Client: The target is a putative zinc ribbon domain-containing protein from Eubacteriales: MNESNLIGHCTDLNSPYKFVQNYWVEDLLTEYERVKKLNIGEVTEIREAYPTYNYFHLTDPDNNVIEITGGYHICQSCGMAMHESDYGKNADESINTDYCKYCYPNGSFGKNETMEEMIESCVPFYVNEEFETAEEAREYLRRLYPTLKRWKK

The starting nanobody, numbered sequentially along its chain, is: QVQLQESGGGLEQPGGSLRLSCATSGVINSVAVYGWYRQAPGKQRELVATFAMFSSEKYADFVEGRFTISRDNAKNTVYLQMNGLRPEDTAVYYCHAESVDFRTGKTEDYWGQGTQVTVSS

Predicted complex (target, then binder):
């Protein structure tokens, strides 16, 4: 796990906590799941404080707060949260952190679908894990996809 | 849970053809990638072909254009058409599925029981 000189601090001005410490990781999603499994304190959801700054908090039994921040990416084509192993690749084999390996395996999109076609293809992946019905998933994707790099105007 | 069952293997002569089938069932809507792998005795399992929902098919170099992966969505079946068979293609062929949870990035891998392909020398 690499440490970096990136600075992240708790921005909750109403926090009752005495101290906020921070720690940076290359793959925030993987660290989040690791910390949750340790069961060593209360863990928040991953939050976005501002563009390119994502974090979660761990509060220990003594009310010390640790802010863990790091690389956090969702696929800008299909919306999938990506671990480091899920990133797509450019034509020169370099890592592309904007798109997942399923959408962008080697420097181009595998299909030339419209946004609506991609939404319909992805709806089944959100049912049973996130939403009870296809319509709930579709409405979510219709709000999400216009914000993604591939579909944004 | 995803269930995979292969069929269509058997004995064939060099240059012959076989079509492998993989019946899929269960929570197949969450599957992002289907694949065929093979394992010869004493060797590691190796990729033959993949079919991803968002991209084109990919093949191992040794396929050399002889095999084709496909899916019939109406029958929920993945195929491997194998032409120009060679003795070195002799192996157990396994169907593979990778499911993905798009909110967490969590994946699960599922495998069939395998079907034997034997190409006489």
């Amino acid at each position: 796990m690499n440490e970096s000189n990136l600075i992240g601090h708790c921005t909750d001005l109403n926090s009752p906590y005495k101290f906020v410490q921070n720690y940076w990781v290359e793959d925030l999603l993987t660290e989040y799941e690791r910390v949750k499994k340790l069961n060593i304190g209360e863990v928040t959801e991953i939050r976005e404080a501002y563009p390119t700054y994502n974090y979660f908090h761990l509060t220990d039994p003594d009310n010390n707060v640790i802010e863990i921040t790091g690389g956090y990416h969702i696929c800008q084509s299909c919306g999938m949260a990506m671990h480091e192993s899920d990133y797509g690749k450019n034509a020169d084999e370099s890592i592309n952190t904007d798109y997942c390996k399923y959408c962008y395996p080697n420097g181009s999109f595998g299909k030339n679908e419209t946004m609506e076609e991609m939404i319909e293809s992805c709806v089944p992946f959100y049912v049973n894990e996130e939403f009870e019905t296809a319509e709930e998933a579709r409405e979510y994707l219709r709000r999400l996809y216009p914000t993604l790099k591939r579909w944004k105007k | 849970q995803v269930q995979l069952q292969e069929s269509g293997g058997g004995l064939e002569q060099p240059g012959g053809s076989l079509r492998l089938s993989c019946a899929t069932s269960g929570v197949i809507n969450s599957v992002a990638v289907y694949g065929w792998y093979r394992q010869a005795p004493g060797k590691q399992r190796e990729l033959v072909a993949t079919f991803a929902m968002f991209s084109s098919e990919k093949y191992a170099d040794f396929v050399e254009g002889r095999f084709t992966i496909s899916r019939d969505n109406a029958k929920n079946t993945v195929y491997l058409q194998m032409n120009g068979l060679r003795p070195e293609d002799t192996a157990v062929y396994y169907c593979h599925a990778e499911s993905v949870d798009f909110r967490t990035g969590k994946t699960e891998d599922y495998w069939g029981q395998g079907t034997q392909v034997t190409v006489s020398s």

Consultant: Every structure and binding effect here is a computational prediction, not a measurement.

Client: Is the F54->E/T104->A candidate worse at binding than the starting design?

Consultant: Yes, it is predicted to be far worse, with no reliable pose. In CDR2, F54 lies against target Y102, C103, M118 and C122, while CDR3's T104 only grazes the surface. Burying a charge in that hydrophobic patch is the likelier problem, though neither swap is isolated.

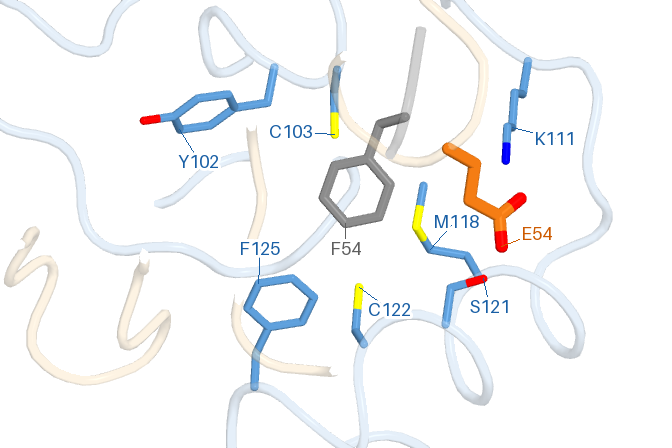
F54->E on the earlier pose near target Y102, M118 and C122, with the old side chain gray, the new orange and target residues blue. Throughout, dashed lines are the polar contacts of just the one model drawn; the text counts only contacts that most of the models share.

Client: If the binder carried N29->Y/F102->Y, would binding get stronger?

Consultant: No, predicted binding weakens sharply, and the pose becomes uncertain. CDR1's N29 touches target P124, and CDR3's F102 nestles among target C78, M80, C122, F125 and Y126. An added hydroxyl may suit that pocket poorly, but bulk at binder position 29 could also matter.

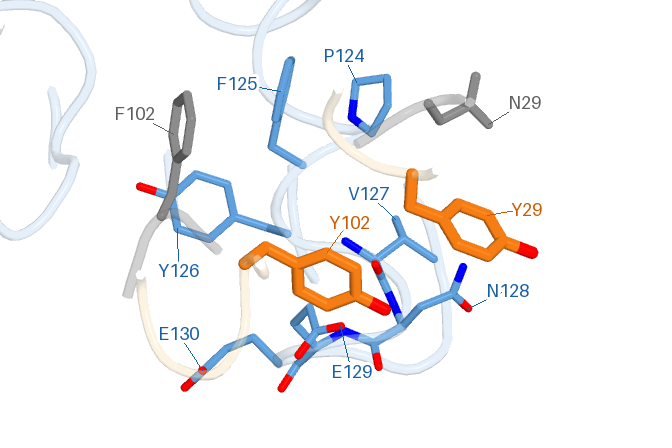
N29->Y/F102->Y on the earlier pose, near target P124, F125 and Y126.

Client: Would V31->W/D101->N leave binding unaffected?

Consultant: No, computed binding drops steeply, leaving no dependable pose. CDR1's V31 only brushes target F125, and CDR3's D101 has no consistent partner, so the contacts don't explain it.

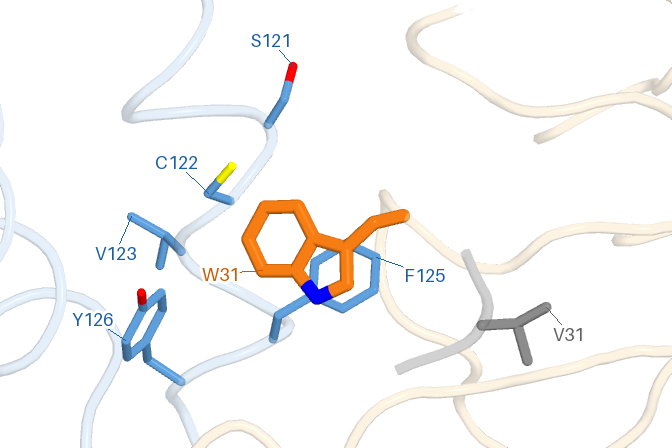
V31->W on the earlier pose, near target S121 and F125.

Client: Is G105->V worse than the running best?

Consultant: Yes, it is predicted to be worse. This CDR3 glycine skims target A81, H83 and D86. Valine rests against target L29, A81 and H83, but binder A32 loses target F125. Accommodating a branched side chain may shift the loops.

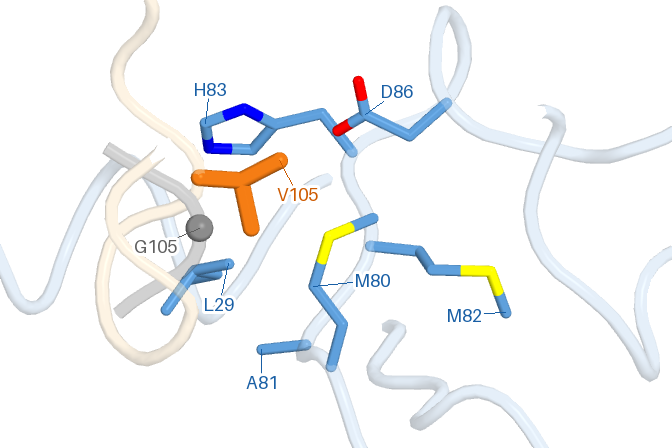
G105->V beside target L29, A81 and H83.

Client: Would R103->P strengthen binding?

Consultant: Yes, predicted binding strengthens, making this the running best. Proline keeps this CDR3 position against target Y126, although the salt bridge to target E130 goes and binder A32 loses target F125. Proline restricts the backbone, which may steady the neighbouring binder F102.

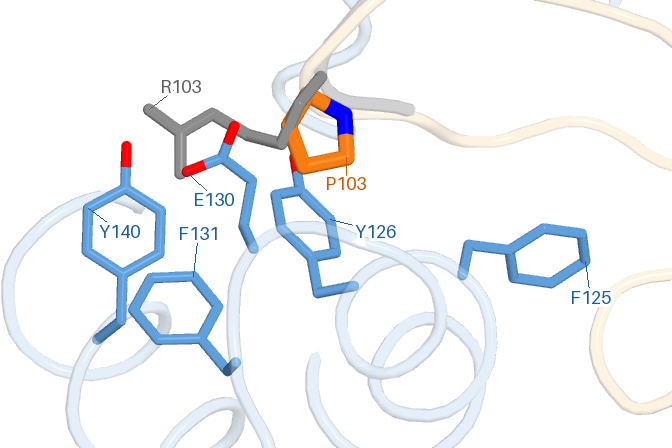
R103->P beside target Y126 and E130.

Client: With that proline carried forward, would M53->F leave binding unchanged?

Consultant: No, modelled binding drops. This CDR2 residue keeps target F125 and adds target S121, while binder F102 loses target C122. A rigid ring may fit here less easily than flexible methionine.

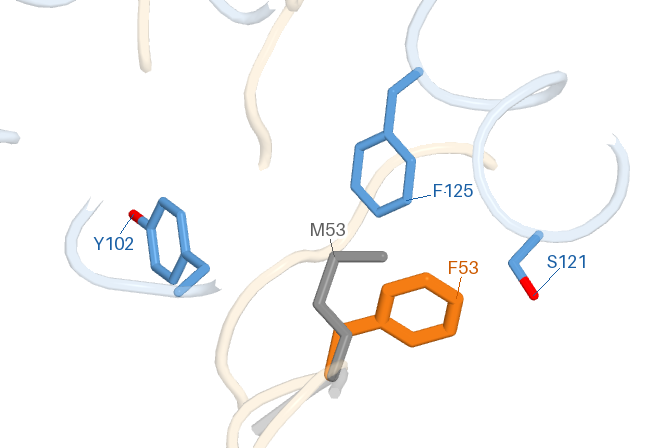
M53->F beside target S121 and F125.

Client: Does F54->T/S55->Y bind worse than the running best?

Consultant: Yes, far worse in the prediction, with no credible pose. Small, polar threonine probably cannot cover the hydrophobic patch around target M118 and C122 as phenylalanine does. Tyrosine might also crowd target G110, which binder S55 only grazes.

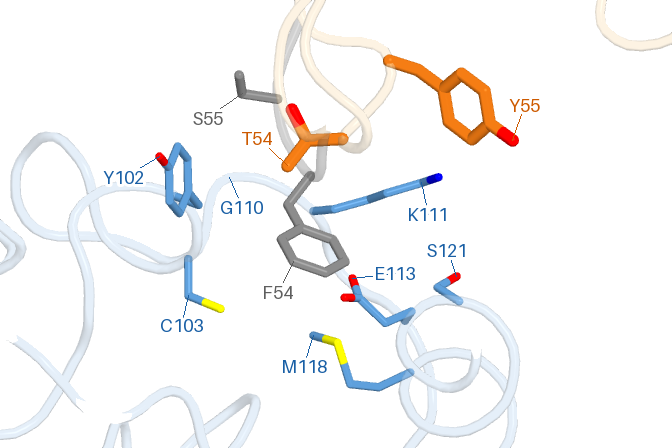
F54->T/S55->Y on the earlier pose, near target Y102, G110 and M118.

Client: Would V31->Y/S55->G make binding stronger?

Consultant: No, it is expected to weaken greatly, and the pose is unreliable. V31 and S55 make only glancing contact with target F125 and G110, respectively. Bulk in CDR1 or added flexibility in CDR2 could be responsible.

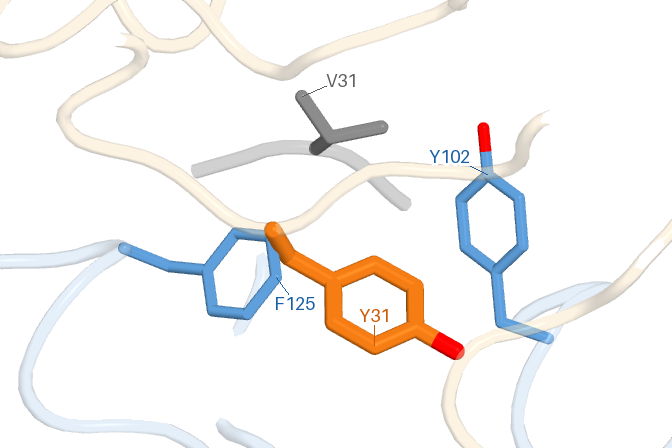
V31->Y on the earlier pose, near target Y102 and F125.

Client: Is it true that F54->L/S56->N leaves binding unaffected?

Consultant: No, predicted binding rises, and both swaps join the running best. Leucine keeps target Y102, M118 and C122, giving up C103. Binder S56 has no steady partner, whereas N56 hydrogen-bonds to the backbone of target G110. Among other shifts, binder A32 regains target F125, and binder M53 trades that residue for a backbone hydrogen bond to target K111. Staying hydrophobic while adding a polar contact plausibly helps, but neither swap can take sole credit.

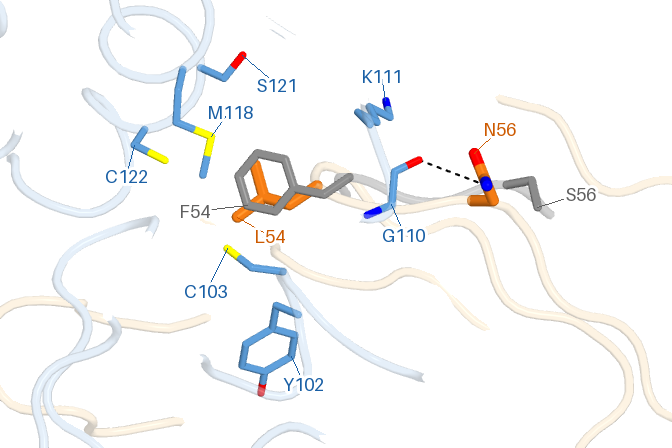
F54->L/S56->N beside target G110, M118 and C122.

Client: Is E98->Y worse than that running best?

Consultant: Yes, predicted binding is far worse, without a trustworthy pose. CDR3's E98 both lies against and hydrogen-bonds to target Y102. A bulky ring probably cannot reproduce the carboxylate's bonding geometry.

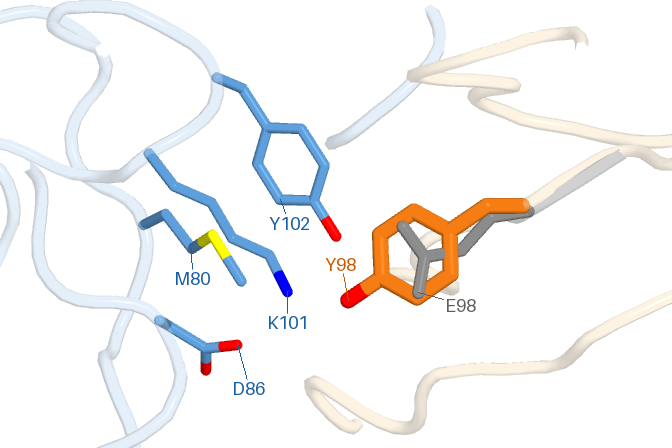
E98->Y on the earlier pose, near target K101 and Y102.

Client: If the binder carried S30->G/F102->H, would it bind more tightly?

Consultant: No, computed binding falls sharply, with no settled pose. CDR1's S30 touches target F125, while binder F102 fills its pocket and makes backbone hydrogen bonds with target A81 and F125. Smaller, more polar histidine may fill that space poorly, and glycine may loosen CDR1.

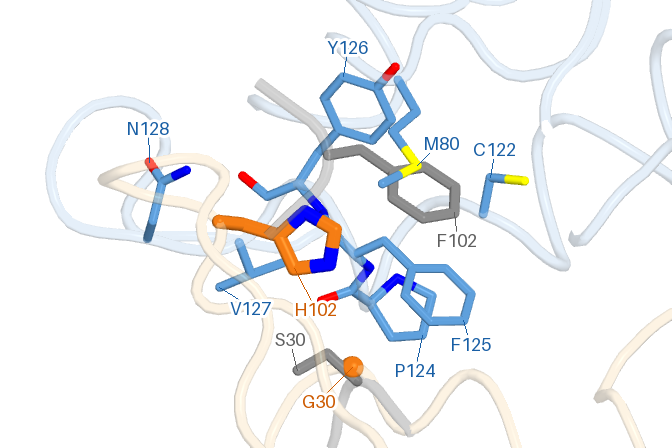
S30->G/F102->H on the earlier pose, near target M80, F125 and Y126.

Client: Would V31->T leave binding as it is?

Consultant: No, predicted binding drops greatly, and the pose becomes doubtful. Valine's light touch on target F125 doesn't explain this. Threonine is similar in shape but polar, so the nonpolar side chain may support CDR1's conformation.

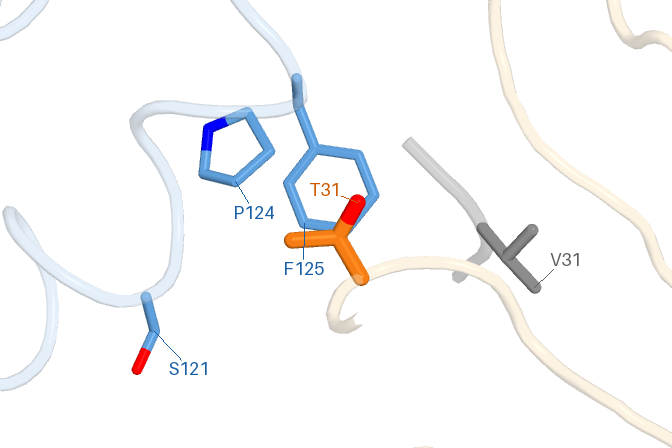
V31->T on the earlier pose, near target P124 and F125.

Client: Is the S30->D/N56->Q candidate worse than the running best?

Consultant: Yes, far worse as modelled, with no convincing pose. Aspartate puts a charge beside target F125, and the longer glutamine may miss the hydrogen bond to target G110. Either could account for the loss.

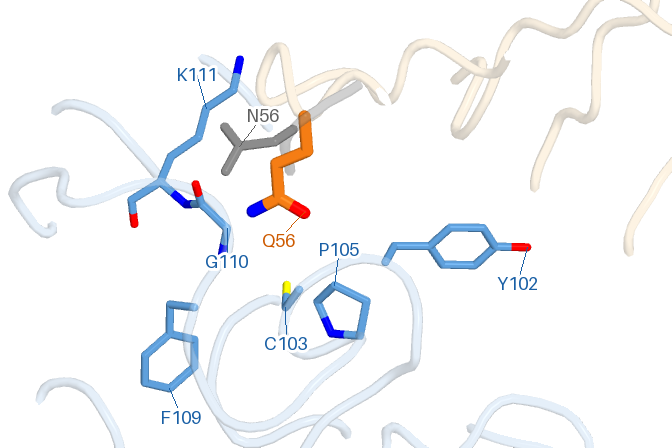
N56->Q on the earlier pose, near target G110 and K111.

Client: Would P103->A/T104->Y strengthen binding?

Consultant: No, it is predicted to weaken instead. Alanine still touches target Y126, and tyrosine replaces threonine's faint contacts with a hydrogen bond to target E130, but binder L54 loses target M118. Losing proline's rigidity or accommodating the ring may outweigh the new bond.

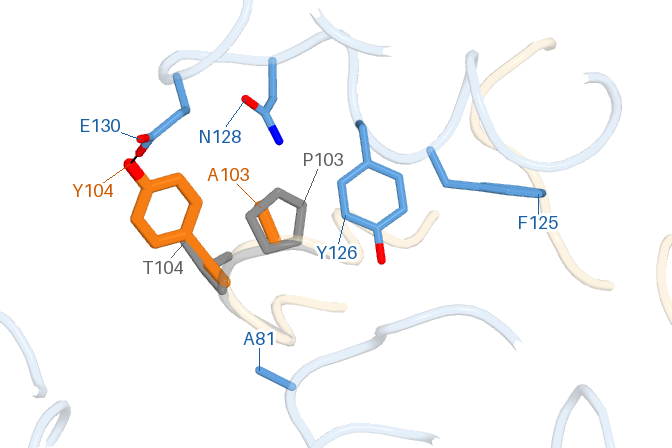
P103->A/T104->Y beside target Y126 and E130.

Client: Is binding unaffected by A52->Y?

Consultant: No, computed binding rises, and this becomes the running best. In CDR2, alanine hardly reaches target K111, whereas tyrosine lies against target Y102 and P105. Binder K58 also gains a hydrogen bond to the backbone of target P105, though binder L54 loses target Y102. Aromatic rings pack well against tyrosine and proline, so this one probably fills unused space.

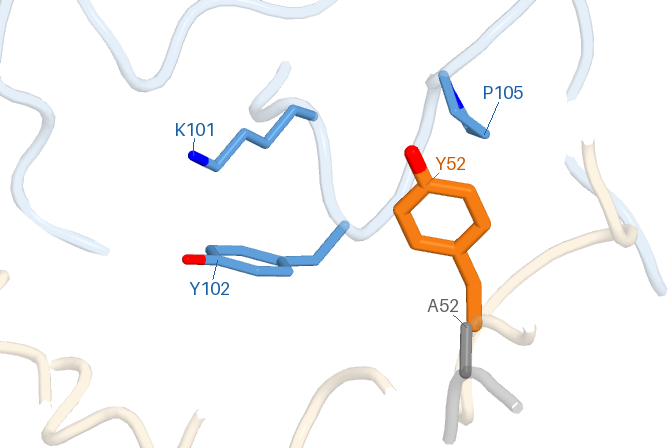
A52->Y beside target Y102 and P105.

Client: Is A32->K/F102->G worse than the running best?

Consultant: Yes, it is predicted to be far worse, and the binder adopts a different pose. CDR1's A32 sits against target Y102 and F125, but lysine meets target W24 instead, which binder G102 scarcely reaches. Removing the anchoring ring while adding a long, charged side chain probably makes the original site untenable.

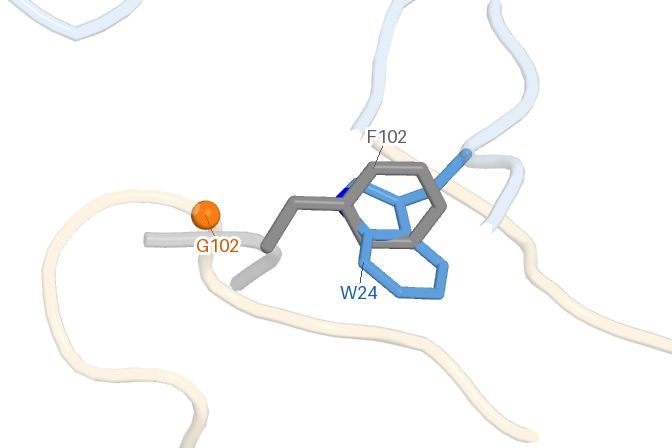
F102->G near target W24, with the old binder laid onto the new pose.

Client: Which design is best overall?

Consultant: The one carrying A52->Y/F54->L/S56->N/R103->P, predicted to bind far better than the start and with a confidently modelled interface: QVQLQESGGGLEQPGGSLRLSCATSGVINSVAVYGWYRQAPGKQRELVATFYMLSNEKYADFVEGRFTISRDNAKNTVYLQMNGLRPEDTAVYYCHAESVDFPTGKTEDYWGQGTQVTVSS

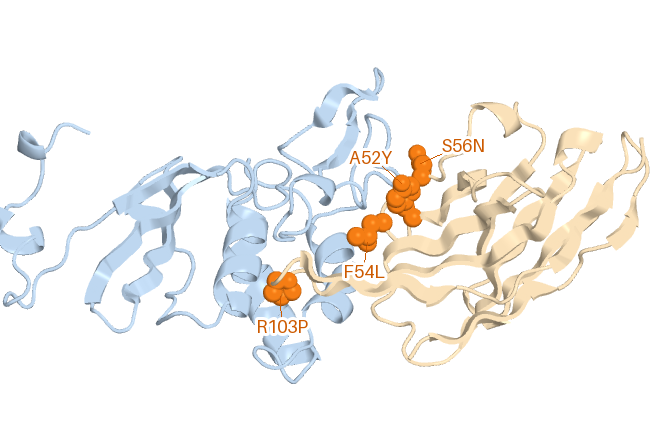
The final complex, with the target pale blue, the binder pale orange and side chains that differ from the start as orange spheres.

Client: What does this target want from a binder?

Consultant: The predictions favor a hydrophobic core edged with hydrogen bonds. They favor phenylalanine at binder position 102, against target C78, M80, F125 and Y126, with proline beside it at 103. Binder position 54 does best with a hydrophobic side chain against target M118 and C122, here leucine paired with asparagine at 56, near target G110. Target Y102 is surrounded by binder A32, V33, Y52 and V100 and hydrogen-bonded by binder E98, while binder Y52 and K58 extend the interface to target P105.

The predictions also favor keeping binder V31, M53, E98 and G105. They disfavor candidates with more polar residues at binder positions 54 or 102, though that evidence comes from paired swaps. Avoid adding bulk merely to gain contacts, and don't assume a lightly touching residue is free to change.